Client: What is the target?

Consultant: An acyl-CoA thioesterase from a Rhodospirillaceae bacterium.

Target sequence: MSEDAEIDLTDPDSFEFWAVENIRIADTDMGGHINNTAIAGYVESGRVARLRTAMDQRGPGERWVIANVNIDFRAEAHPPGQVRIGTCLLKLGGKSVTLGAGIFKDDRCIATAHSVMVFLQGTDTAPIPDAVRQSLAAGPKV

Client: Where does this 65-residue minibinder sit on it?

Starting sequence: SLAERVRELLKRVKVNIRFKGPGVDMDIKEYFEYEMKKAEENLSSEEAERMMQVMIDFLERLLSQ

Consultant: Its first strand pairs with the target's strand around V69 to F73. Its helices cover the target's helical stretch from N36 to S45 and reach toward I25 to M30. All structures and binding changes here are computed, not measured. Each variant makes swaps in the reference, the best binder so far.

Client: Are G21N and R61L tolerated together?

Consultant: No, predicted affinity falls sharply. In helix 3, leucine still touches target E44 but loses arginine's salt bridge to it and hydrogen bond to target S45. N21 only grazes the target. The lost polar contacts may matter, though neither swap is isolated.

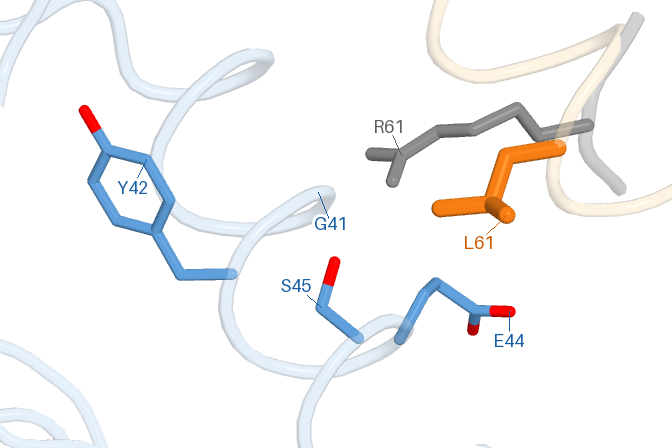
R61L beside target G41, Y42, E44 and S45, with the old side chain gray, the new one orange and target residues blue. Here and below, any dashes link polar atoms that lie close in one sampled model; the text follows the consensus of the predictions, so the two can differ.

Client: What is the net effect of Y31H with F32Y?

Consultant: A predicted loss. In helix 2, Y32 adds a hydrogen bond to target T37, but the shorter H31 gives up tyrosine's bond to target N36. Helix 3 also loses bonds to target E44 and S45, so the new one apparently cannot compensate.

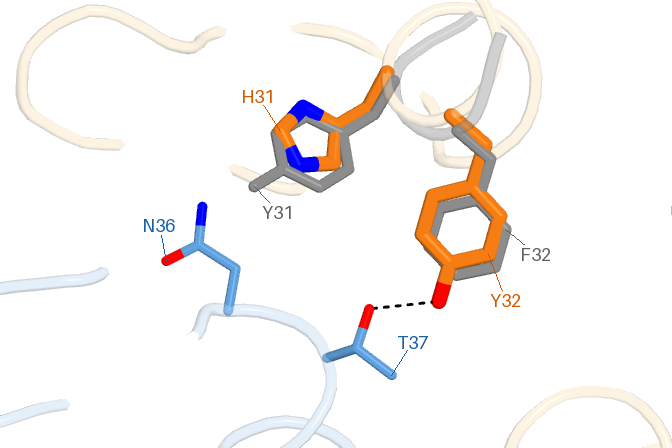
Y31H and F32Y near target N36 and T37.

Client: Do V24L and F58Y make the binder less effective?

Consultant: No, more effective in the model, and this variant becomes the reference. In strand 2, valine only brushed target N36, whereas the longer leucine reaches target F73, plausibly a useful hydrophobic contact. Y58 keeps phenylalanine's seat on target T37, A40 and G41.

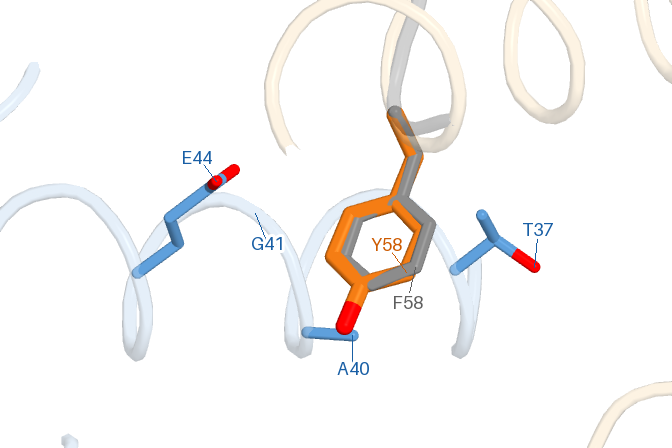
F58Y with target T37, A40, G41 and E44.

Client: Is Y58N with R61K an upgrade?

Consultant: No, a large predicted downgrade. N58 leaves target A40 and G41 and bonds to target N35, while K61 abandons target E44 and S45 for a salt bridge with target E21. The binder seems to shift, perhaps because a ring no longer covers that small alanine and glycine.

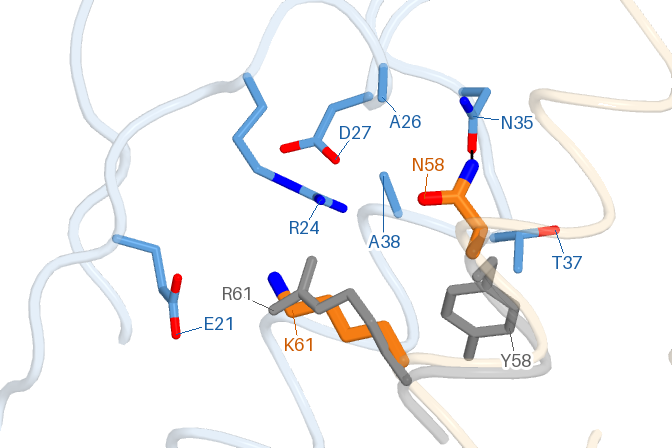
Y58N and R61K near target E21, N35, T37 and A38, with the old binder overlaid on the new pose.

Client: Any penalty from I17V with F19Y?

Consultant: Yes, a heavy predicted one. Both strand residues keep their target partners, V69 for position 17 and A40, I71 and F73 for position 19, although helix 3 loses hydrogen bonds. A hydroxyl may sit poorly in that nonpolar pocket, or valine may fill too little space.

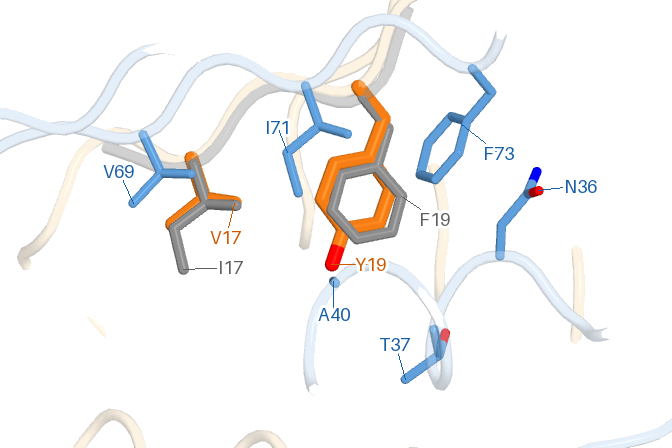
I17V and F19Y among target A40, V69, I71 and F73.

Client: Does R50G with Y58L give better affinity?

Consultant: No, poorer predicted affinity. Glycine removes arginine's light contact around target T28 and may loosen helix 3. L58 still meets target T37 and A40, but lacks the ring's contact with target G41.

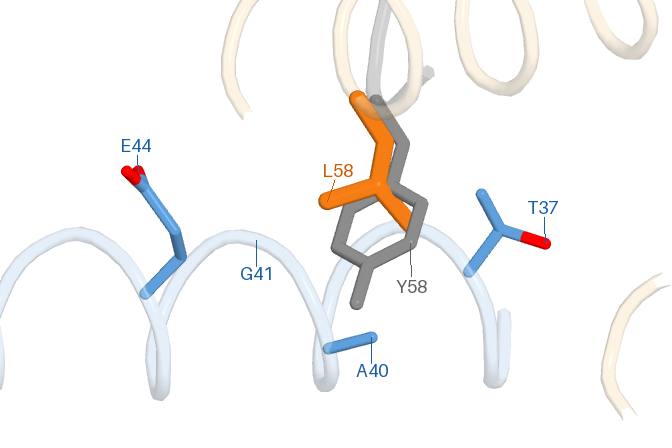
Y58L beside target T37, A40, G41 and E44.

Client: Are V54L and L62I tolerated?

Consultant: Yes, predicted affinity even improves, and both join the reference. Position 54 keeps target T37 and trades A38 for D27 and N35, suggesting that leucine's reach fits this spot. I62 rests against target E44, giving up a backbone bond to it and contact with target I66. Binder Y58 now touches E44 too, while R61 exchanges its salt bridge for a bond to target G41's backbone.

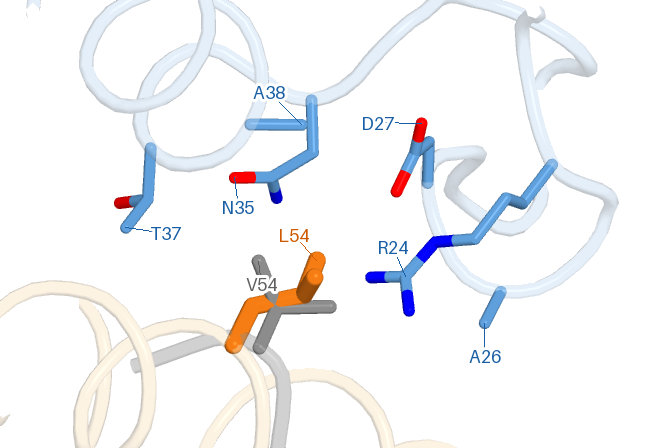
V54L among target A26, D27, N35, T37 and A38.

Client: What is the net effect of Y31W with R61K?

Consultant: A loss, by the prediction. K61 preserves arginine's contacts with target G41, E44 and S45, but bulky W31 drops the hydrogen bond to target N36. That makes position 31 the likelier cause.

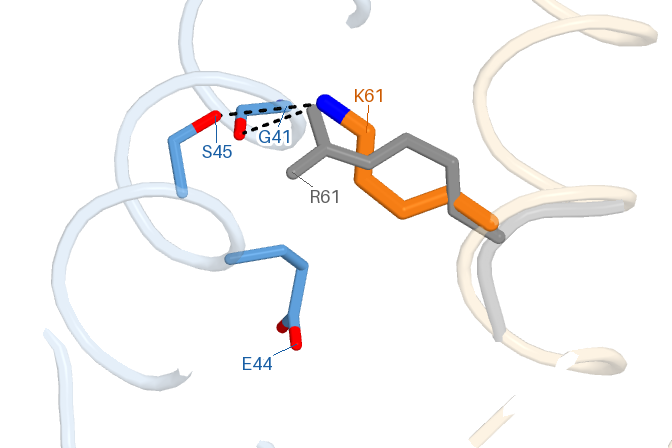
R61K with target G41, E44 and S45.

Client: Do R50K and R61Q make it less effective?

Consultant: No, about equally effective as modelled, so the reference stays. K50 keeps the bond to target T28's backbone and adds one to target I25's. Q61 touches target E44 but loses the bonds to G41 and S45. Either those are dispensable or the swaps offset each other.

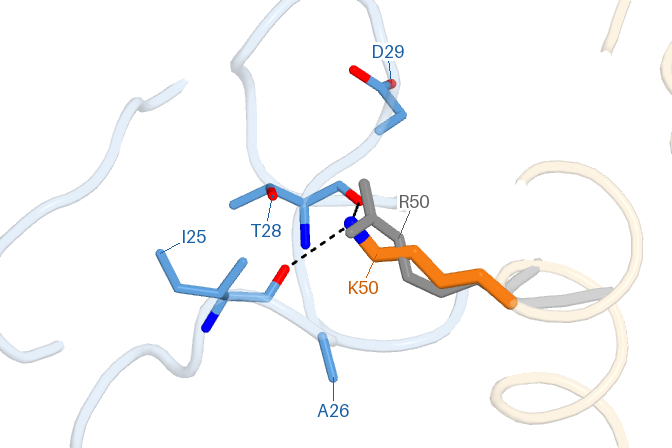
R50K near target I25, A26, T28 and D29.

Client: Is V15I with R50Q an upgrade?

Consultant: No, a predicted sideways move, and it is not kept. I15, in a loop, retains target I66 and A67 but loses N68. Glutamine bonds to target T28's backbone as arginine did, so position 50 seems not to need a charge.

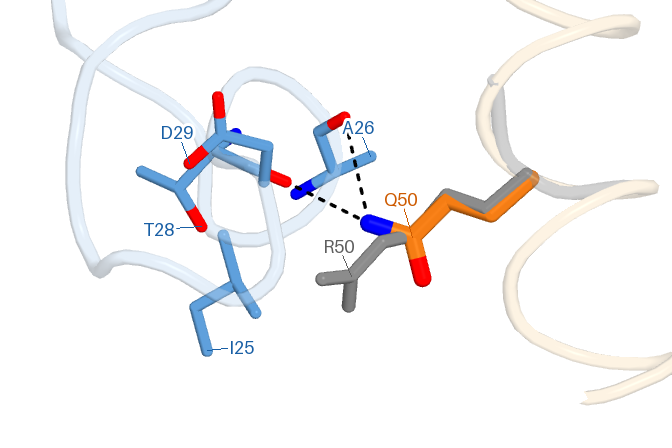
R50Q beside target I25, A26, T28 and D29.

Client: Any penalty from V15W with M51F?

Consultant: Yes, the model predicts one. Despite its size, W15 touches only target I66 and A67, losing N68. Methionine skimmed target N35, whereas F51 lies against target D29 and M30. The contacts don't explain the loss, though either ring could be awkward to accommodate.

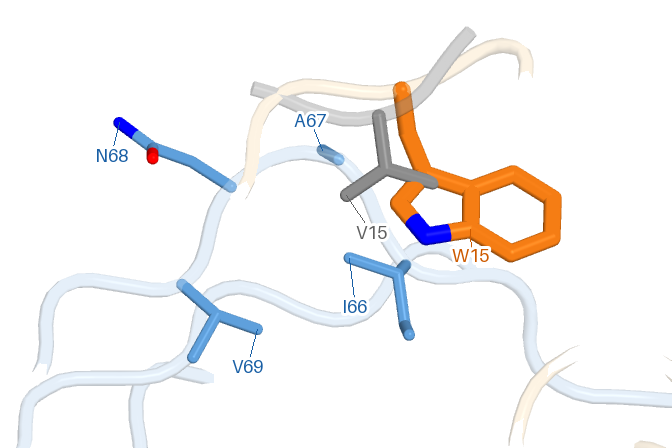
V15W along target I66, A67, N68 and V69.

Client: Does E47D with I62F give better affinity?

Consultant: No, it is computed to be poorer. D47 still touches target M30. F62 gains target I66 and a backbone bond to target E44, but binder residues 58, 61 and 62 all stop nestling against E44. The ring may disturb that cluster.

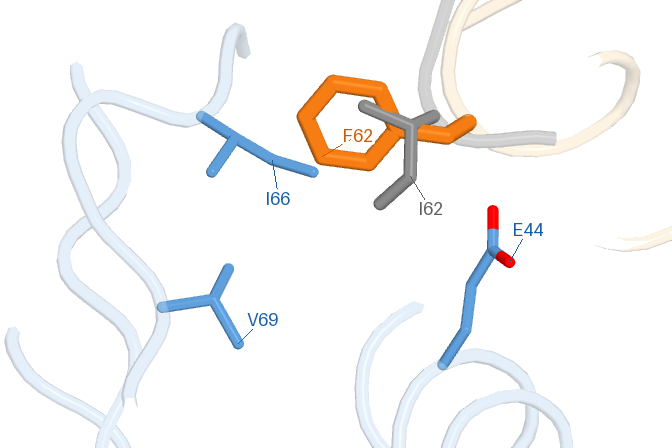
I62F near target E44, I66 and V69.

Client: Are L24K and Y31F tolerated?

Consultant: No, predicted affinity drops. Charged K24 has no lasting target contact where leucine met target F73, and F31 lacks the hydroxyl that bonded to target N36. Either loss could be responsible.

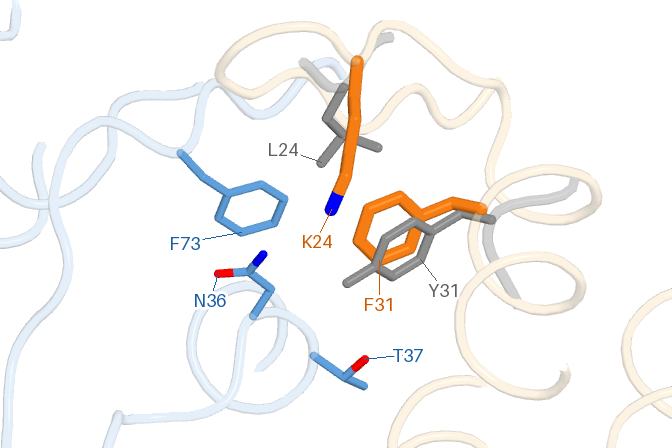
L24K and Y31F with target N36, T37 and F73.

Client: What is the net effect of I17M with K20A?

Consultant: A modelled loss. A20 keeps the backbone bonds to target I71 and F73 but loses lysine's contact with the acidic target D72. M17 still meets target V69, though it may support the strand less well than branched isoleucine.

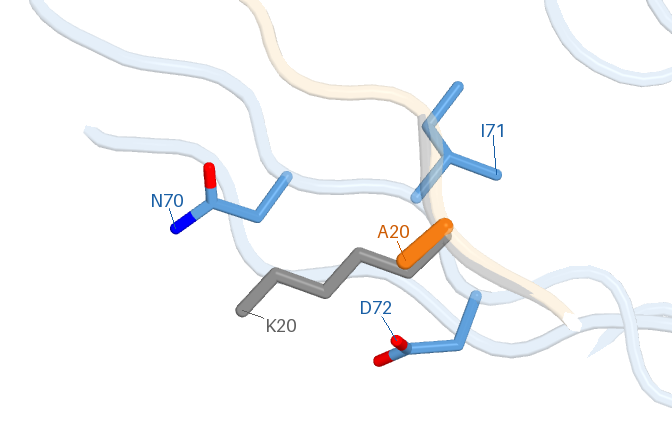
K20A beside target N70, I71 and D72.

Client: Do I17Y and L24M make it less effective?

Consultant: Yes, less effective in the prediction. Y17 adds target I66 to its contact with V69, but M24 only grazes target F73. The added contact apparently does not make up for the looser fit there.

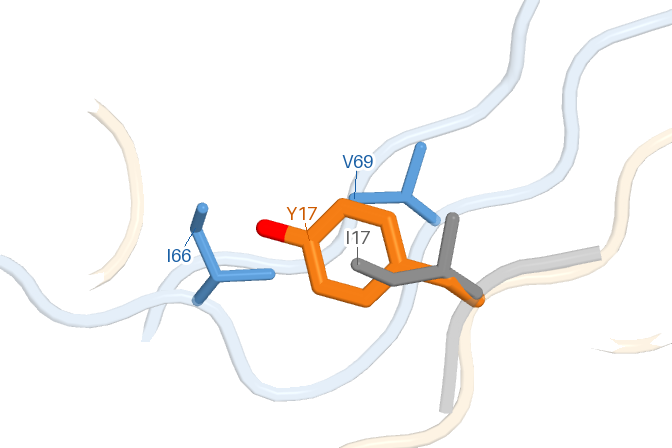
I17Y against target I66 and V69.

Client: Is L54K with Y58L an upgrade?

Consultant: No, a predicted downgrade. K54 forms a salt bridge with target D27 but leaves N35, while L58 loses target G41 and E44. Covering this helix surface may matter more than pairing charges.

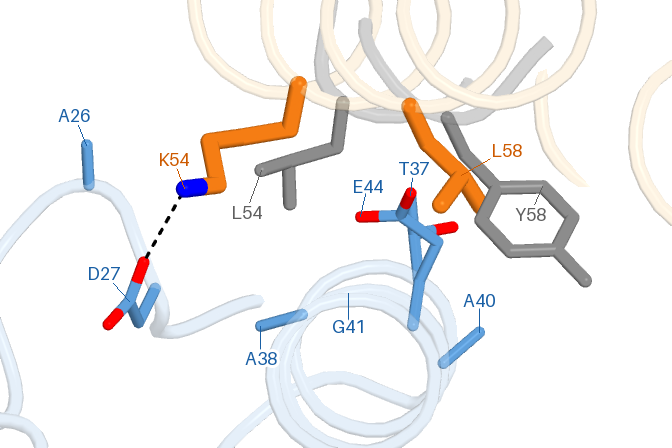
L54K and Y58L near target D27, T37, A38, A40, G41 and E44.

Client: Any penalty from R61L with I62M?

Consultant: None predicted, and no bonus, so the reference stands. L61 loses the bonds to target G41 and S45, while M62 keeps target E44 and adds I66. Unless methionine compensates, arginine is dispensable here, so the earlier sharp fall with R61L may reflect G21N or the different reference.

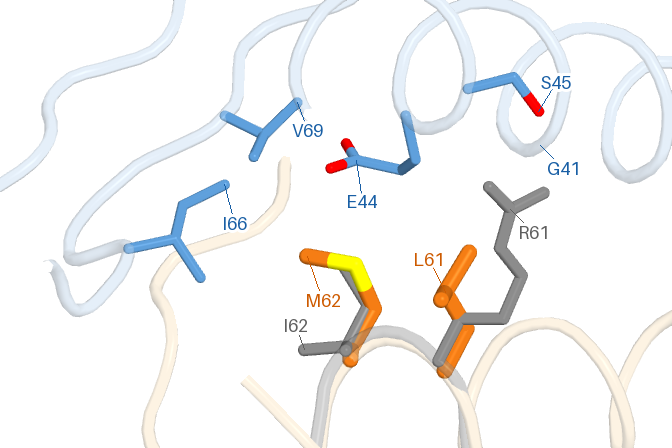
R61L and I62M beside target G41, E44, S45, I66 and V69.

Client: Which design is best overall?

Consultant: The one carrying V24L, F58Y, V54L and L62I. It is predicted to bind far better than the start, with a confidently modelled interface. The swaps arrived in pairs, so their individual shares are unknown.

Final sequence: SLAERVRELLKRVKVNIRFKGPGLDMDIKEYFEYEMKKAEENLSSEEAERMMQLMIDYLERILSQ

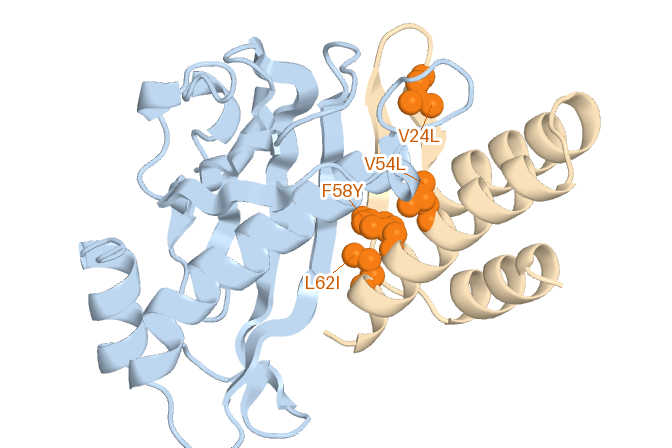
The final complex, with the target pale blue, the binder pale orange and side chains that differ from the start as orange spheres.

Client: What does this target want from a binder?

Consultant: The predictions favor a strand whose backbone, at binder positions 16, 18 and 20, pairs with target A67 to F73. Around it they favor nonpolar side chains: isoleucine at 17 against target V69, phenylalanine at 19 among target A40, I71 and F73, and leucine at 24 against F73. Lysine at 20 adds contact with target D72.

On the helices, they favor tyrosine at 31 bonding to target N36, leucine at 54, an aromatic ring at 58 over target T37, A40 and G41, and an aliphatic residue at 62 beside target E44. Position 50 accepts several long hydrogen-bond donors, and 61 can vary in some combinations.

With the caveat that every swap had a partner, the predictions argue against losing the ring at 58, replacing Y31, adding a hydroxyl at 19, putting lysine at 24 or 54, and placing bulky rings at 15, 17, 51 or 62.